# Substitutions in an antibody Fv against a TusC homolog

The target is the protein TusC homolog from Pseudomonas aeruginosa: MSQSLLIISRQSPWSGPSAREALDIALAGGAFDLPVGMLFLDDGAFQLAPGQHPAHLQQKDLQANLQALPMFGVDDLYVSARSLRERGLAEERLALAVEVLDDQALRDLLQRYDQVITL

The starting Fv, numbered sequentially along each chain, is: VH: EVQLVQSGAEVKKPGESLKISCKGSGYTFTSQKIGWVRQMPGKGLEWMGIINPPIGKTRYSPSFQGQVTISADKSITTAYLQWSSLKASDTAMYYCARPYYQYILGYWGQGTLVTVSS VL: DIVMTQTPLSSPVTLGQPASISCRSSQSLVRPDGKTFLSWLQQRPGQPPRLLIYDLSNRFSGVPDRFSGSGAGTDFTLKISRVEAEDVGVYYCMQSLNKTITFGGGTKVEIK

Folding the sequences together gives this model.
Amino acid sequence: MSQSLLIISRQSPWSGPSAREALDIALAGGAFDLPVGMLFLDDGAFQLAPGQHPAHLQQKDLQANLQALPMFGVDDLYVSARSLRERGLAEERLALAVEVLDDQALRDLLQRYDQVITL
Amino acid sequence: EVQLVQSGAEVKKPGESLKISCKGSGYTFTSQKIGWVRQMPGKGLEWMGIINPPIGKTRYSPSFQGQVTISADKSITTAYLQWSSLKASDTAMYYCARPYYQYILGYWGQGTLVTVSS
Amino acid sequence: DIVMTQTPLSSPVTLGQPASISCRSSQSLVRPDGKTFLSWLQQRPGQPPRLLIYDLSNRFSGVPDRFSGSGAGTDFTLKISRVEAEDVGVYYCMQSLNKTITFGGGTKVEIK
Repeated sequence: MSQSLLIISRQSPWSGPSAREALDIALAGGAFDLPVGMLFLDDGAFQLAPGQHPAHLQQKDLQANLQALPMFGVDDLYVSARSLRERGLAEERLALAVEVLDDQALRDLLQRYDQVITL
Repeated sequence: EVQLVQSGAEVKKPGESLKISCKGSGYTFTSQKIGWVRQMPGKGLEWMGIINPPIGKTRYSPSFQGQVTISADKSITTAYLQWSSLKASDTAMYYCARPYYQYILGYWGQGTLVTVSS
Repeated sequence: DIVMTQTPLSSPVTLGQPASISCRSSQSLVRPDGKTFLSWLQQRPGQPPRLLIYDLSNRFSGVPDRFSGSGAGTDFTLKISRVEAEDVGVYYCMQSLNKTITFGGGTKVEIK
């Protein structure tokens, strides 16, 4: 069985290259049919900001590329409910289809992957 | 409170079409998948498939691939199970279910009884 | 693909006594990280299924502590330490490995 990988994307699009690097790793993993998931945590939640949120205007190119994830076989996408709440992001208005996890489900998710990398 | 409310019981004849519904509330509908499970009279549970509502992506059990259609309308927070041509063997209780997370079916609708008879 | 086999088919139990239900999978449900993709459901008469146990041994919210799950590899057990009248129903094991779901055939627990 292939080893599974969870990519935790923790950085906002405007705080450096980490958000794009996490996306690139996820897309590469999907292209090779690896079991890859992606978790948006902390400021990474801003990558999912809706079209009318100020954060969206700062990241249109990134969000367009994030929407390609399911096309490349990366459709196990998650976000922390706490991270959204702390940043005023509404779950029903996110720009990407992601599974919203409370803290317990998030802890359980981390235990299900063979490898976890954080960017 | 997470709730899944299904459409009412149906009595149909072989060859008729049918679409039953499952309306989700108490959570963000586009944040979770919805699955469908069949229980034939006096029998066990059979997973039929699951849908990711925002993108419409479905995964079917091999036994049900091509036999039914699973769909969703996120604007009214509703998932559907439909047949183009019912058979008597489709007589069963049908449940929708939402995961706790991933594929762990943690929340269940009340069921929709479908009866198909001549 | 993954076949789940439950025994016994029926388990009549004296009120207040323990009950034990077995489930066997046709292949290992354990990933290399040690997590086991096995859950247990309860279906009381006339009711929809209810999640009891997930990830082998974790009780879902609102589930009494008299329910416990255990097992290894392909062999799994649900135990009820002291059966109560409300525990009458059918219990199903459920596997969720590889984005697929299959159920065991069910075990009926009834009071004798």

All structures and binding outcomes here are computational estimates, and none has been measured.

Variant 1. With lysine in place of heavy Tyr101, predicted binding is weaker than in the starting design, which remains the incumbent. This CDR-H3 tyrosine lies against the target's helical Ala105, Asp108, Leu109 and Arg112 and hydrogen-bonds to Arg112. The variant has no reliable docking, but lysine probably covers that surface poorly and brings positive charge near the arginine.

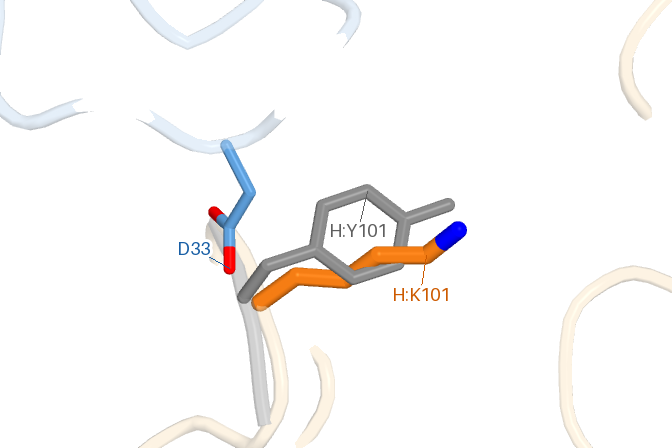
Lysine (orange) in place of heavy Tyr101 (gray), with target Asp33 (blue) and the old binder overlaid on the new pose. These views use one predicted model apiece and draw its polar contacts as dashes; only those that persist from model to model count as bonds in the text.

Variant 2. Arginine in place of heavy Thr28, with tyrosine in place of light Asp33, appears neutral in the model, so neither is kept. In CDR-H1, arginine touches target Glu91 and Glu92 as threonine did. In CDR-L1, tyrosine removes a negative charge beside target Asp114 but makes little contact. Light Arg31 gains contacts at the target's N-terminus while heavy Tyr101 loses its hydrogen bond, perhaps an even trade.

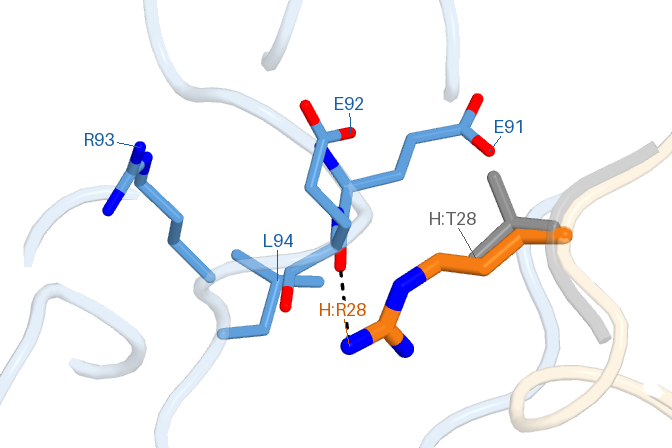
Arginine in place of heavy Thr28, with target Glu91, Glu92, Arg93 and Leu94.

Variant 3. If you put isoleucine in place of heavy Ser31, expected binding goes down. This CDR-H1 serine pairs backbone to backbone with Val100 on a target strand. A bulkier, branched side chain may obstruct that close approach, though the variant's placement is too uncertain to tell.

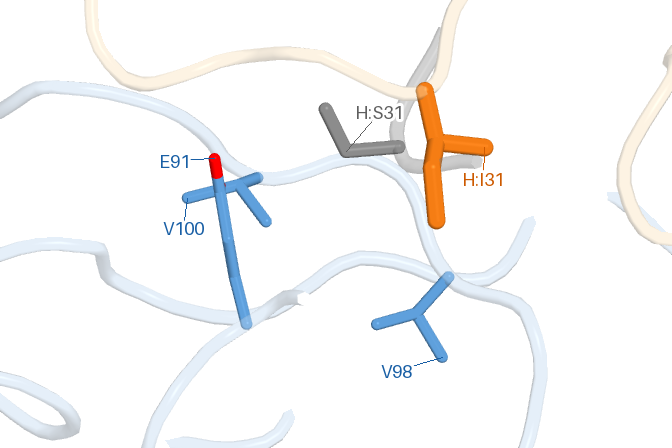
Isoleucine in place of heavy Ser31, with target Glu91, Val98 and Val100.

Variant 4. With tyrosine in place of light Phe37, modelled binding is weaker than the incumbent's. The CDR-L1 phenylalanine rests on target Arg112. Tyrosine adds only a hydroxyl, and no trustworthy structure emerges to explain its cost.

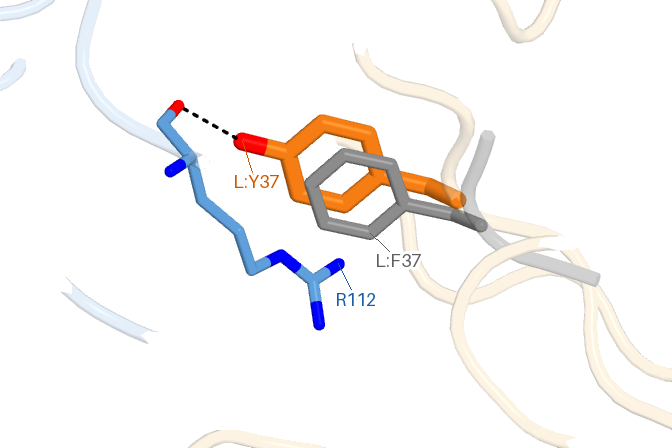
Tyrosine in place of light Phe37, with target Arg112.

Variant 5. Histidine in place of heavy Gln32, arginine in place of heavy Lys33 and asparagine in place of light Asp33 together appear to boost predicted binding greatly. In CDR-H1, arginine keeps lysine's salt bridge to target Glu99 and adds one to Asp76, plus a hydrogen bond to the Asp75 backbone. Histidine only grazes target Glu99 and Val100, which glutamine engaged. Asparagine removes the like charge near target Asp114 and bonds to the backbones of Gln111 and Tyr113. Better charge matching is a plausible cause, though no single substitution can be credited. All three enter the new incumbent.

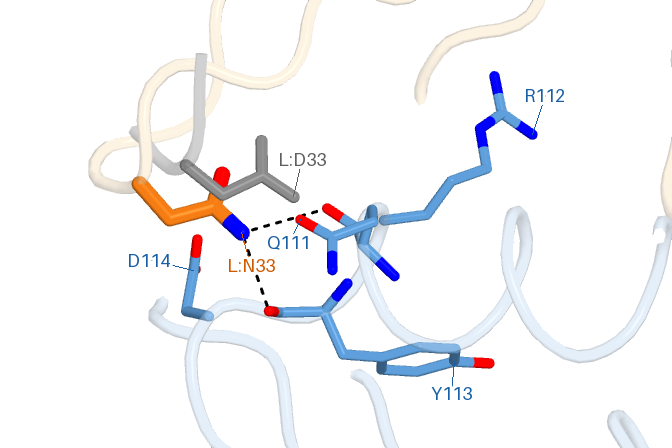
Asparagine in place of light Asp33, with target Gln111, Arg112, Tyr113 and Asp114.

Variant 6. If you put arginine in place of heavy Tyr100, computed binding stays put, and tyrosine is retained. Both touch target Ala105, and arginine exchanges a hydrogen bond to that residue's backbone for salt bridges to target Asp102 and Asp108. Its CDR-H3 neighbours lose contacts with target Leu109 and Glu99, which may cancel the gain.

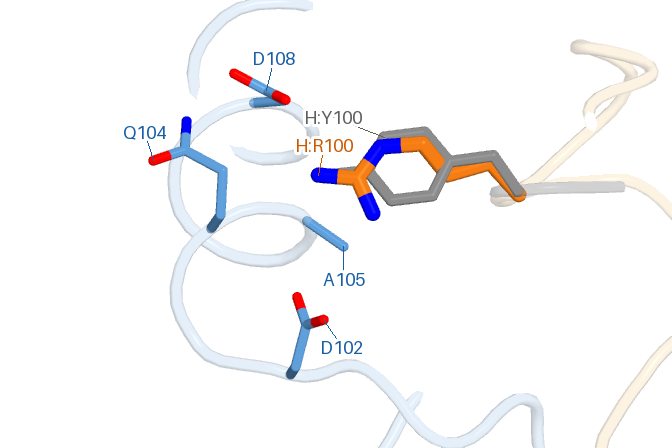
Arginine in place of heavy Tyr100, with target Asp102, Gln104, Ala105 and Asp108.

Variant 7. With glutamate in place of heavy Lys57, leucine in place of heavy Tyr100 and tyrosine in place of light Phe37, predicted binding is far weaker. No dependable pose results. Glutamate reverses a CDR-H2 charge that paired with target Asp75, leucine removes a ring from target Ala105, and the tyrosine was already unfavorable alone. Any of these could contribute.

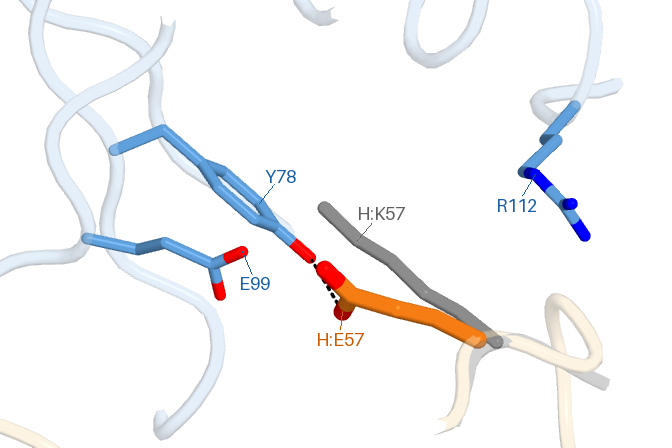
Glutamate in place of heavy Lys57, with target Tyr78, Glu99 and Arg112 and the old binder overlaid on the new pose.

Variant 8. Tyrosine in place of light Phe37, now alone on the current incumbent, appears to compromise modelled binding. The ring still meets target Arg112 and adds a hydrogen bond to its backbone, while light Ser96 loses its bond to that arginine. The contacts do not clearly explain the decline, but they show that an added hydrogen bond need not help.

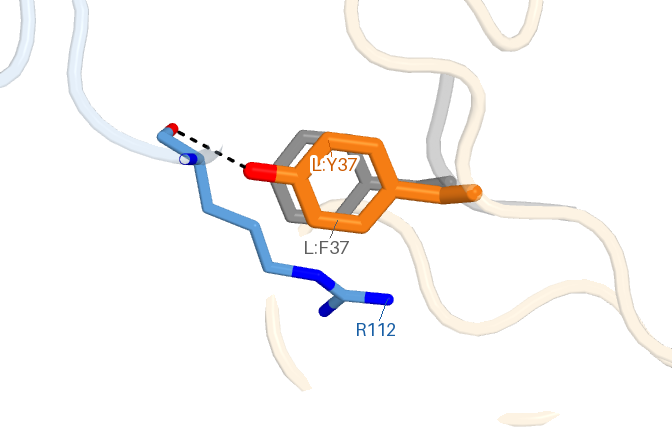
Tyrosine in place of light Phe37, with target Arg112.

Variant 9. If you put isoleucine in place of heavy Tyr101, predicted binding goes up sharply, and this variant becomes the incumbent. Isoleucine keeps contact with target Ala105, Asp108 and Arg112 and reaches the strand residue Leu101 instead of Leu109. Heavy His32 and Gln102 gain hydrogen bonds to target Val100 and Tyr113, respectively. A compact hydrophobic side chain seems to fit between helix and strand better than tyrosine or lysine.

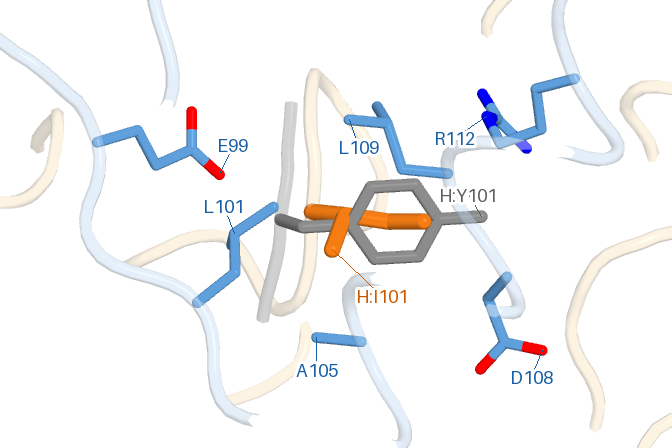
Isoleucine in place of heavy Tyr101, with target Leu101, Ala105, Asp108, Leu109 and Arg112.

Variant 10. With tryptophan in place of heavy Ile101 and methionine in place of light Arg31, expected binding is far weaker, and the docking is uncertain. Tryptophan may be too large for isoleucine's niche. Methionine cannot reproduce the salt bridge to target Asp114 made by the CDR-L1 arginine, which also contacts target Met1 and Ser2.

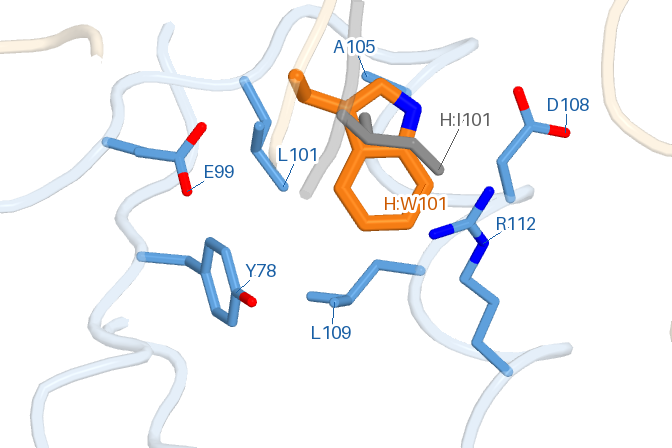
Tryptophan in place of heavy Ile101, with target Tyr78, Leu101, Ala105, Leu109 and Arg112.

Variant 11. Tryptophan in place of heavy Ile101, phenylalanine in place of light Val30 and tyrosine in place of light Pro32 appear to compromise computed binding severely. In the incumbent, the valine skims target Met1 and the proline rests on Met1 and Asp114. The variant cannot be placed reliably. Tryptophan is again a suspect, but the new CDR-L1 rings could also crowd the interface.

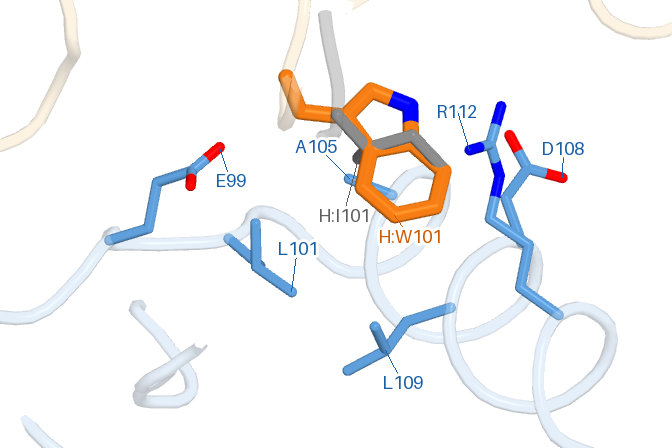
Tryptophan in place of heavy Ile101, with target Glu99, Leu101, Ala105, Asp108 and Arg112.

Variant 12. If you put lysine in place of heavy Thr28, isoleucine in place of heavy Gln102 and tyrosine in place of light Asn33, predicted binding drops steeply. Lysine stays against target Glu91 and Glu92. Isoleucine, however, forfeits glutamine's hydrogen bonds to target Tyr78, Arg112, Tyr113 and Glu99, and tyrosine forfeits asparagine's to target Gln111, Tyr113 and Asp114. Both still touch the target, suggesting that packing does not replace these polar links.

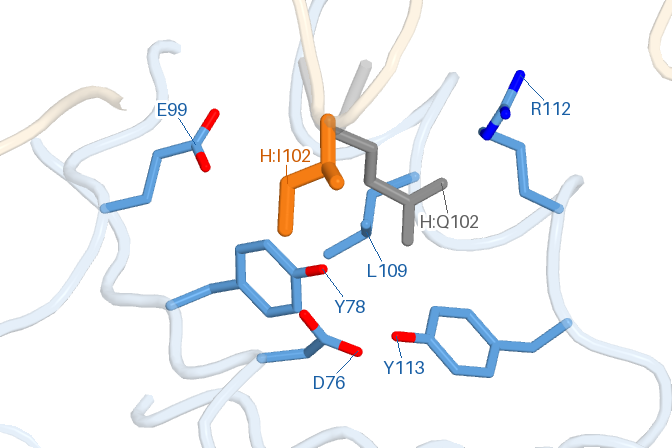
Isoleucine in place of heavy Gln102, with target Asp76, Tyr78, Glu99, Arg112 and Tyr113.

Variant 13. With glycine in place of heavy Pro54 and valine in place of light Lys35, modelled binding is about as strong as in the incumbent, which stays. Glycine largely gives up proline's contact with target Ala97. Valine remains against target Gln111 and Arg112 without lysine's hydrogen bond to Gln111. Neither lost contact seems essential.

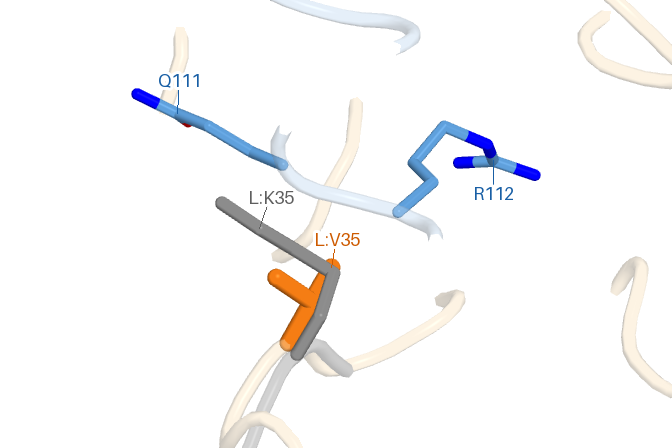
Valine in place of light Lys35, with target Gln111 and Arg112.

Variant 14. Tyrosine in place of heavy Lys57 appears neutral in the prediction and is not kept. It trades the salt bridge to target Asp75 for contact with target Pro70. Heavy Arg59 takes over the pairing with Asp75, which may explain the tolerance.

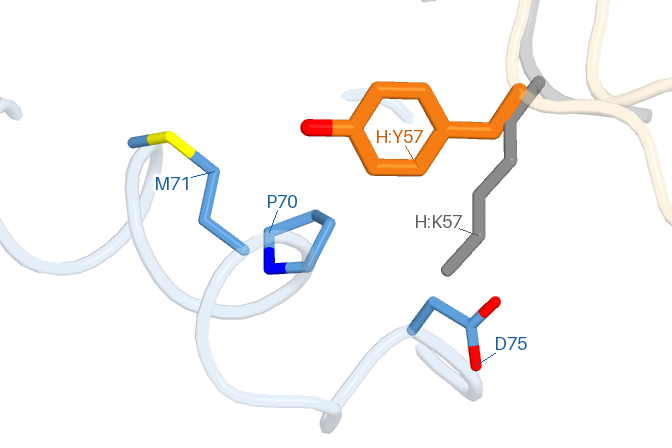
Tyrosine in place of heavy Lys57, with target Pro70, Met71 and Asp75.

Variant 15. If you put leucine in place of both heavy Tyr100 and heavy Gln102, and tyrosine in place of heavy Ile104, expected binding falls a long way. No convincing complex emerges. Leucine side chains cannot supply tyrosine's hydrogen bond to target Asp108 or glutamine's polar network, and the new ring may crowd target Arg112, where isoleucine sat.

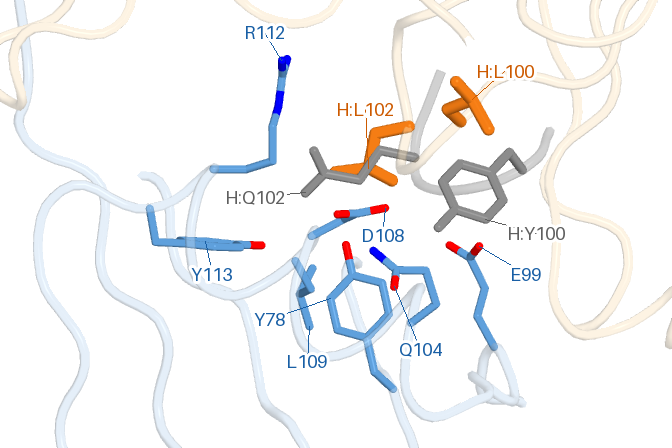
Leucines in place of heavy Gln102 and Tyr100, with target Tyr78, Glu99, Asp108, Arg112 and Tyr113.

Variant 16. With valine alone in place of light Lys35, predicted binding roughly matches the incumbent's, and lysine stays. Valine touches target Gln111 but loses the hydrogen bond to it and the contact with target Arg112. This CDR-L1 position apparently needs neither length nor charge.

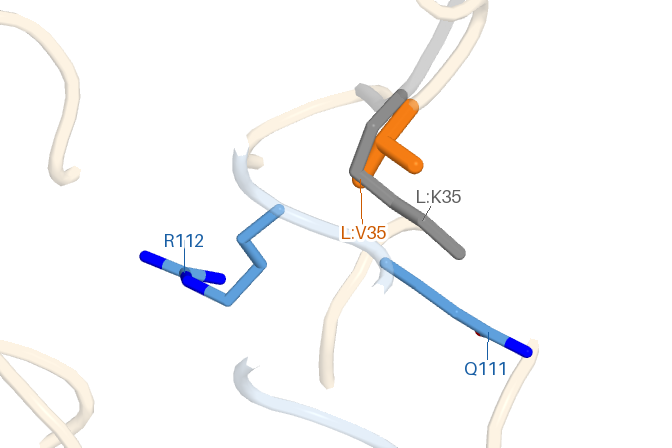
Valine in place of light Lys35, with target Gln111 and Arg112.

Variant 17. Aspartate in place of heavy Gln102, glutamine in place of light Arg31 and tyrosine in place of light Phe37 appear to weaken computed binding greatly. Aspartate forms a salt bridge with target Arg112, but sits near the like-charged Glu99 and loses the bond to Tyr113. Light Gln31 lacks arginine's links to target Asp114 and Ser2. The tyrosine, again bonded to the target's Arg112 backbone, is unfavorable even alone, so the blame cannot be apportioned.

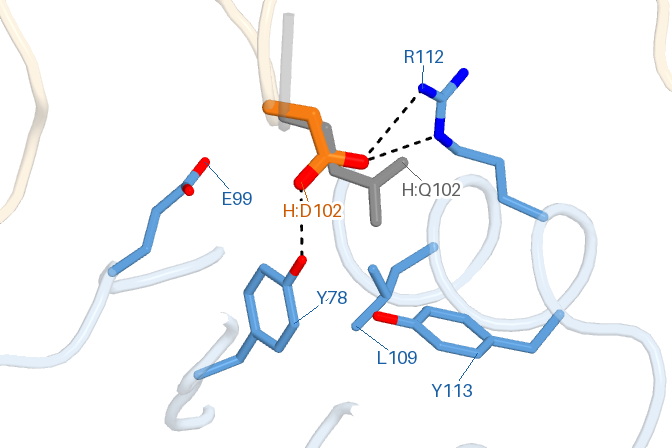
Aspartate in place of heavy Gln102, with target Tyr78, Glu99, Leu109, Arg112 and Tyr113.

Variant 18. If you put glutamine in place of light Phe37, modelled binding holds steady, and the incumbent stands. Glutamine preserves the contact with target Arg112 and adds a hydrogen bond to it. A ring thus seems dispensable here, and tyrosine's penalty may come from its greater rigid length.

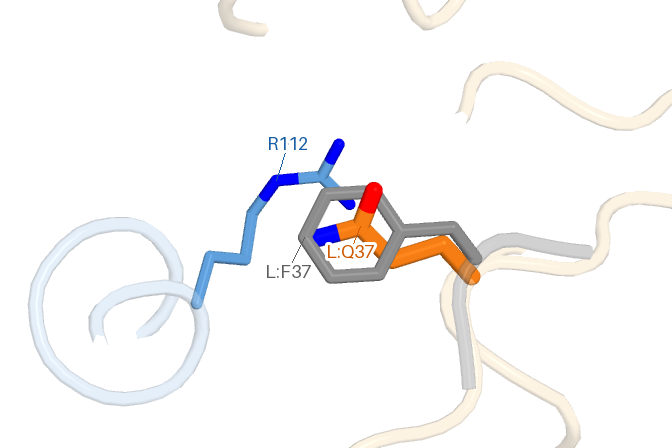
Glutamine in place of light Phe37, with target Arg112.

Variant 19. With glycine in place of heavy Pro54 and aspartate in place of heavy Ile55, predicted binding is slightly stronger, and both are kept. Contact with target Ala97 passes from proline to aspartate, where isoleucine had only brushed it. Heavy Ser31 gains a hydrogen bond to target Glu91, and heavy Gln102 settles against target Tyr78. Glycine may let CDR-H2 adjust, but the two effects are not separated.

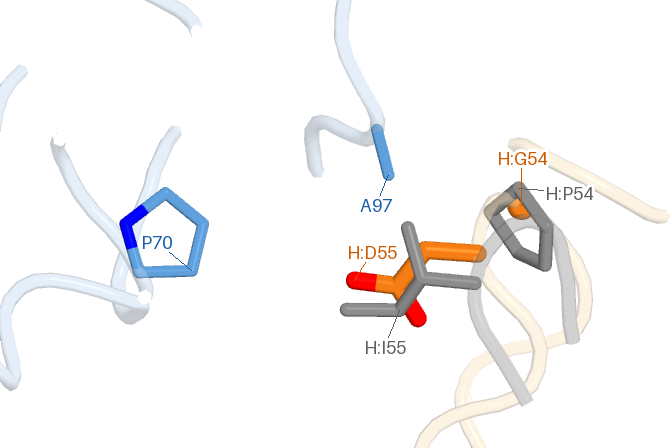
Aspartate in place of heavy Ile55 and glycine in place of heavy Pro54, with target Pro70 and Ala97.

Variant 19 is the best design overall, with a confidently modelled interface and far stronger predicted binding than the start. It carries heavy His32, Arg33, Gly54, Asp55 and Ile101, plus light Asn33.

Its sequence is: VH: EVQLVQSGAEVKKPGESLKISCKGSGYTFTSHRIGWVRQMPGKGLEWMGIINPGDGKTRYSPSFQGQVTISADKSITTAYLQWSSLKASDTAMYYCARPYIQYILGYWGQGTLVTVSS VL: DIVMTQTPLSSPVTLGQPASISCRSSQSLVRPNGKTFLSWLQQRPGQPPRLLIYDLSNRFSGVPDRFSGSGAGTDFTLKISRVEAEDVGVYYCMQSLNKTITFGGGTKVEIK

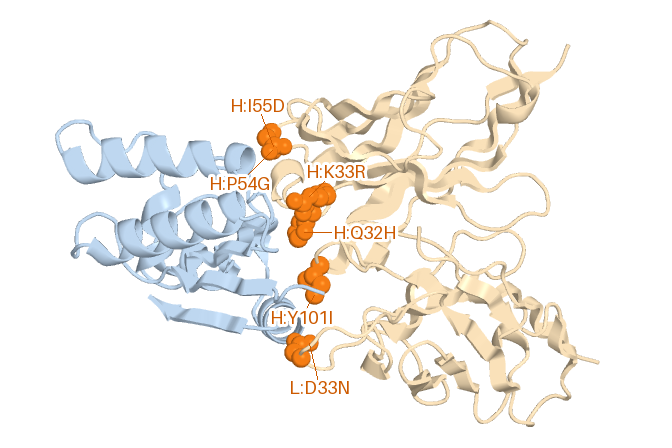
The final complex, with the target pale blue, the binder pale orange and side chains that differ from the start as orange spheres.

The predictions favor a binder that surrounds target Arg112 and fills the space between its helix and the neighbouring strands. In CDR-H3, that means a compact hydrophobic residue at heavy 101 and a neutral hydrogen-bonding glutamine at heavy 102. Heavy Ile104, light Asp55 and phenylalanine or glutamine at light 37 complete the setting for the arginine.

Around this centre, they favor arginine at heavy 33 facing target Asp76 and Glu99, and arginine at light 31 with a neutral amide at light 33 near target Asp114. A small serine at heavy 31 suits the backbone pairing with target Val100. Heavy 28, 57 and 100 and light 35 tolerate some variation.

The models argue most directly against lysine at heavy 101, isoleucine at heavy 31 and tyrosine at light 37. Tryptophan at heavy 101, hydrophobic or acidic residues at heavy 102, glutamate at heavy 57 and loss of light Arg31 also look unfavorable, although that evidence comes only from combined substitutions.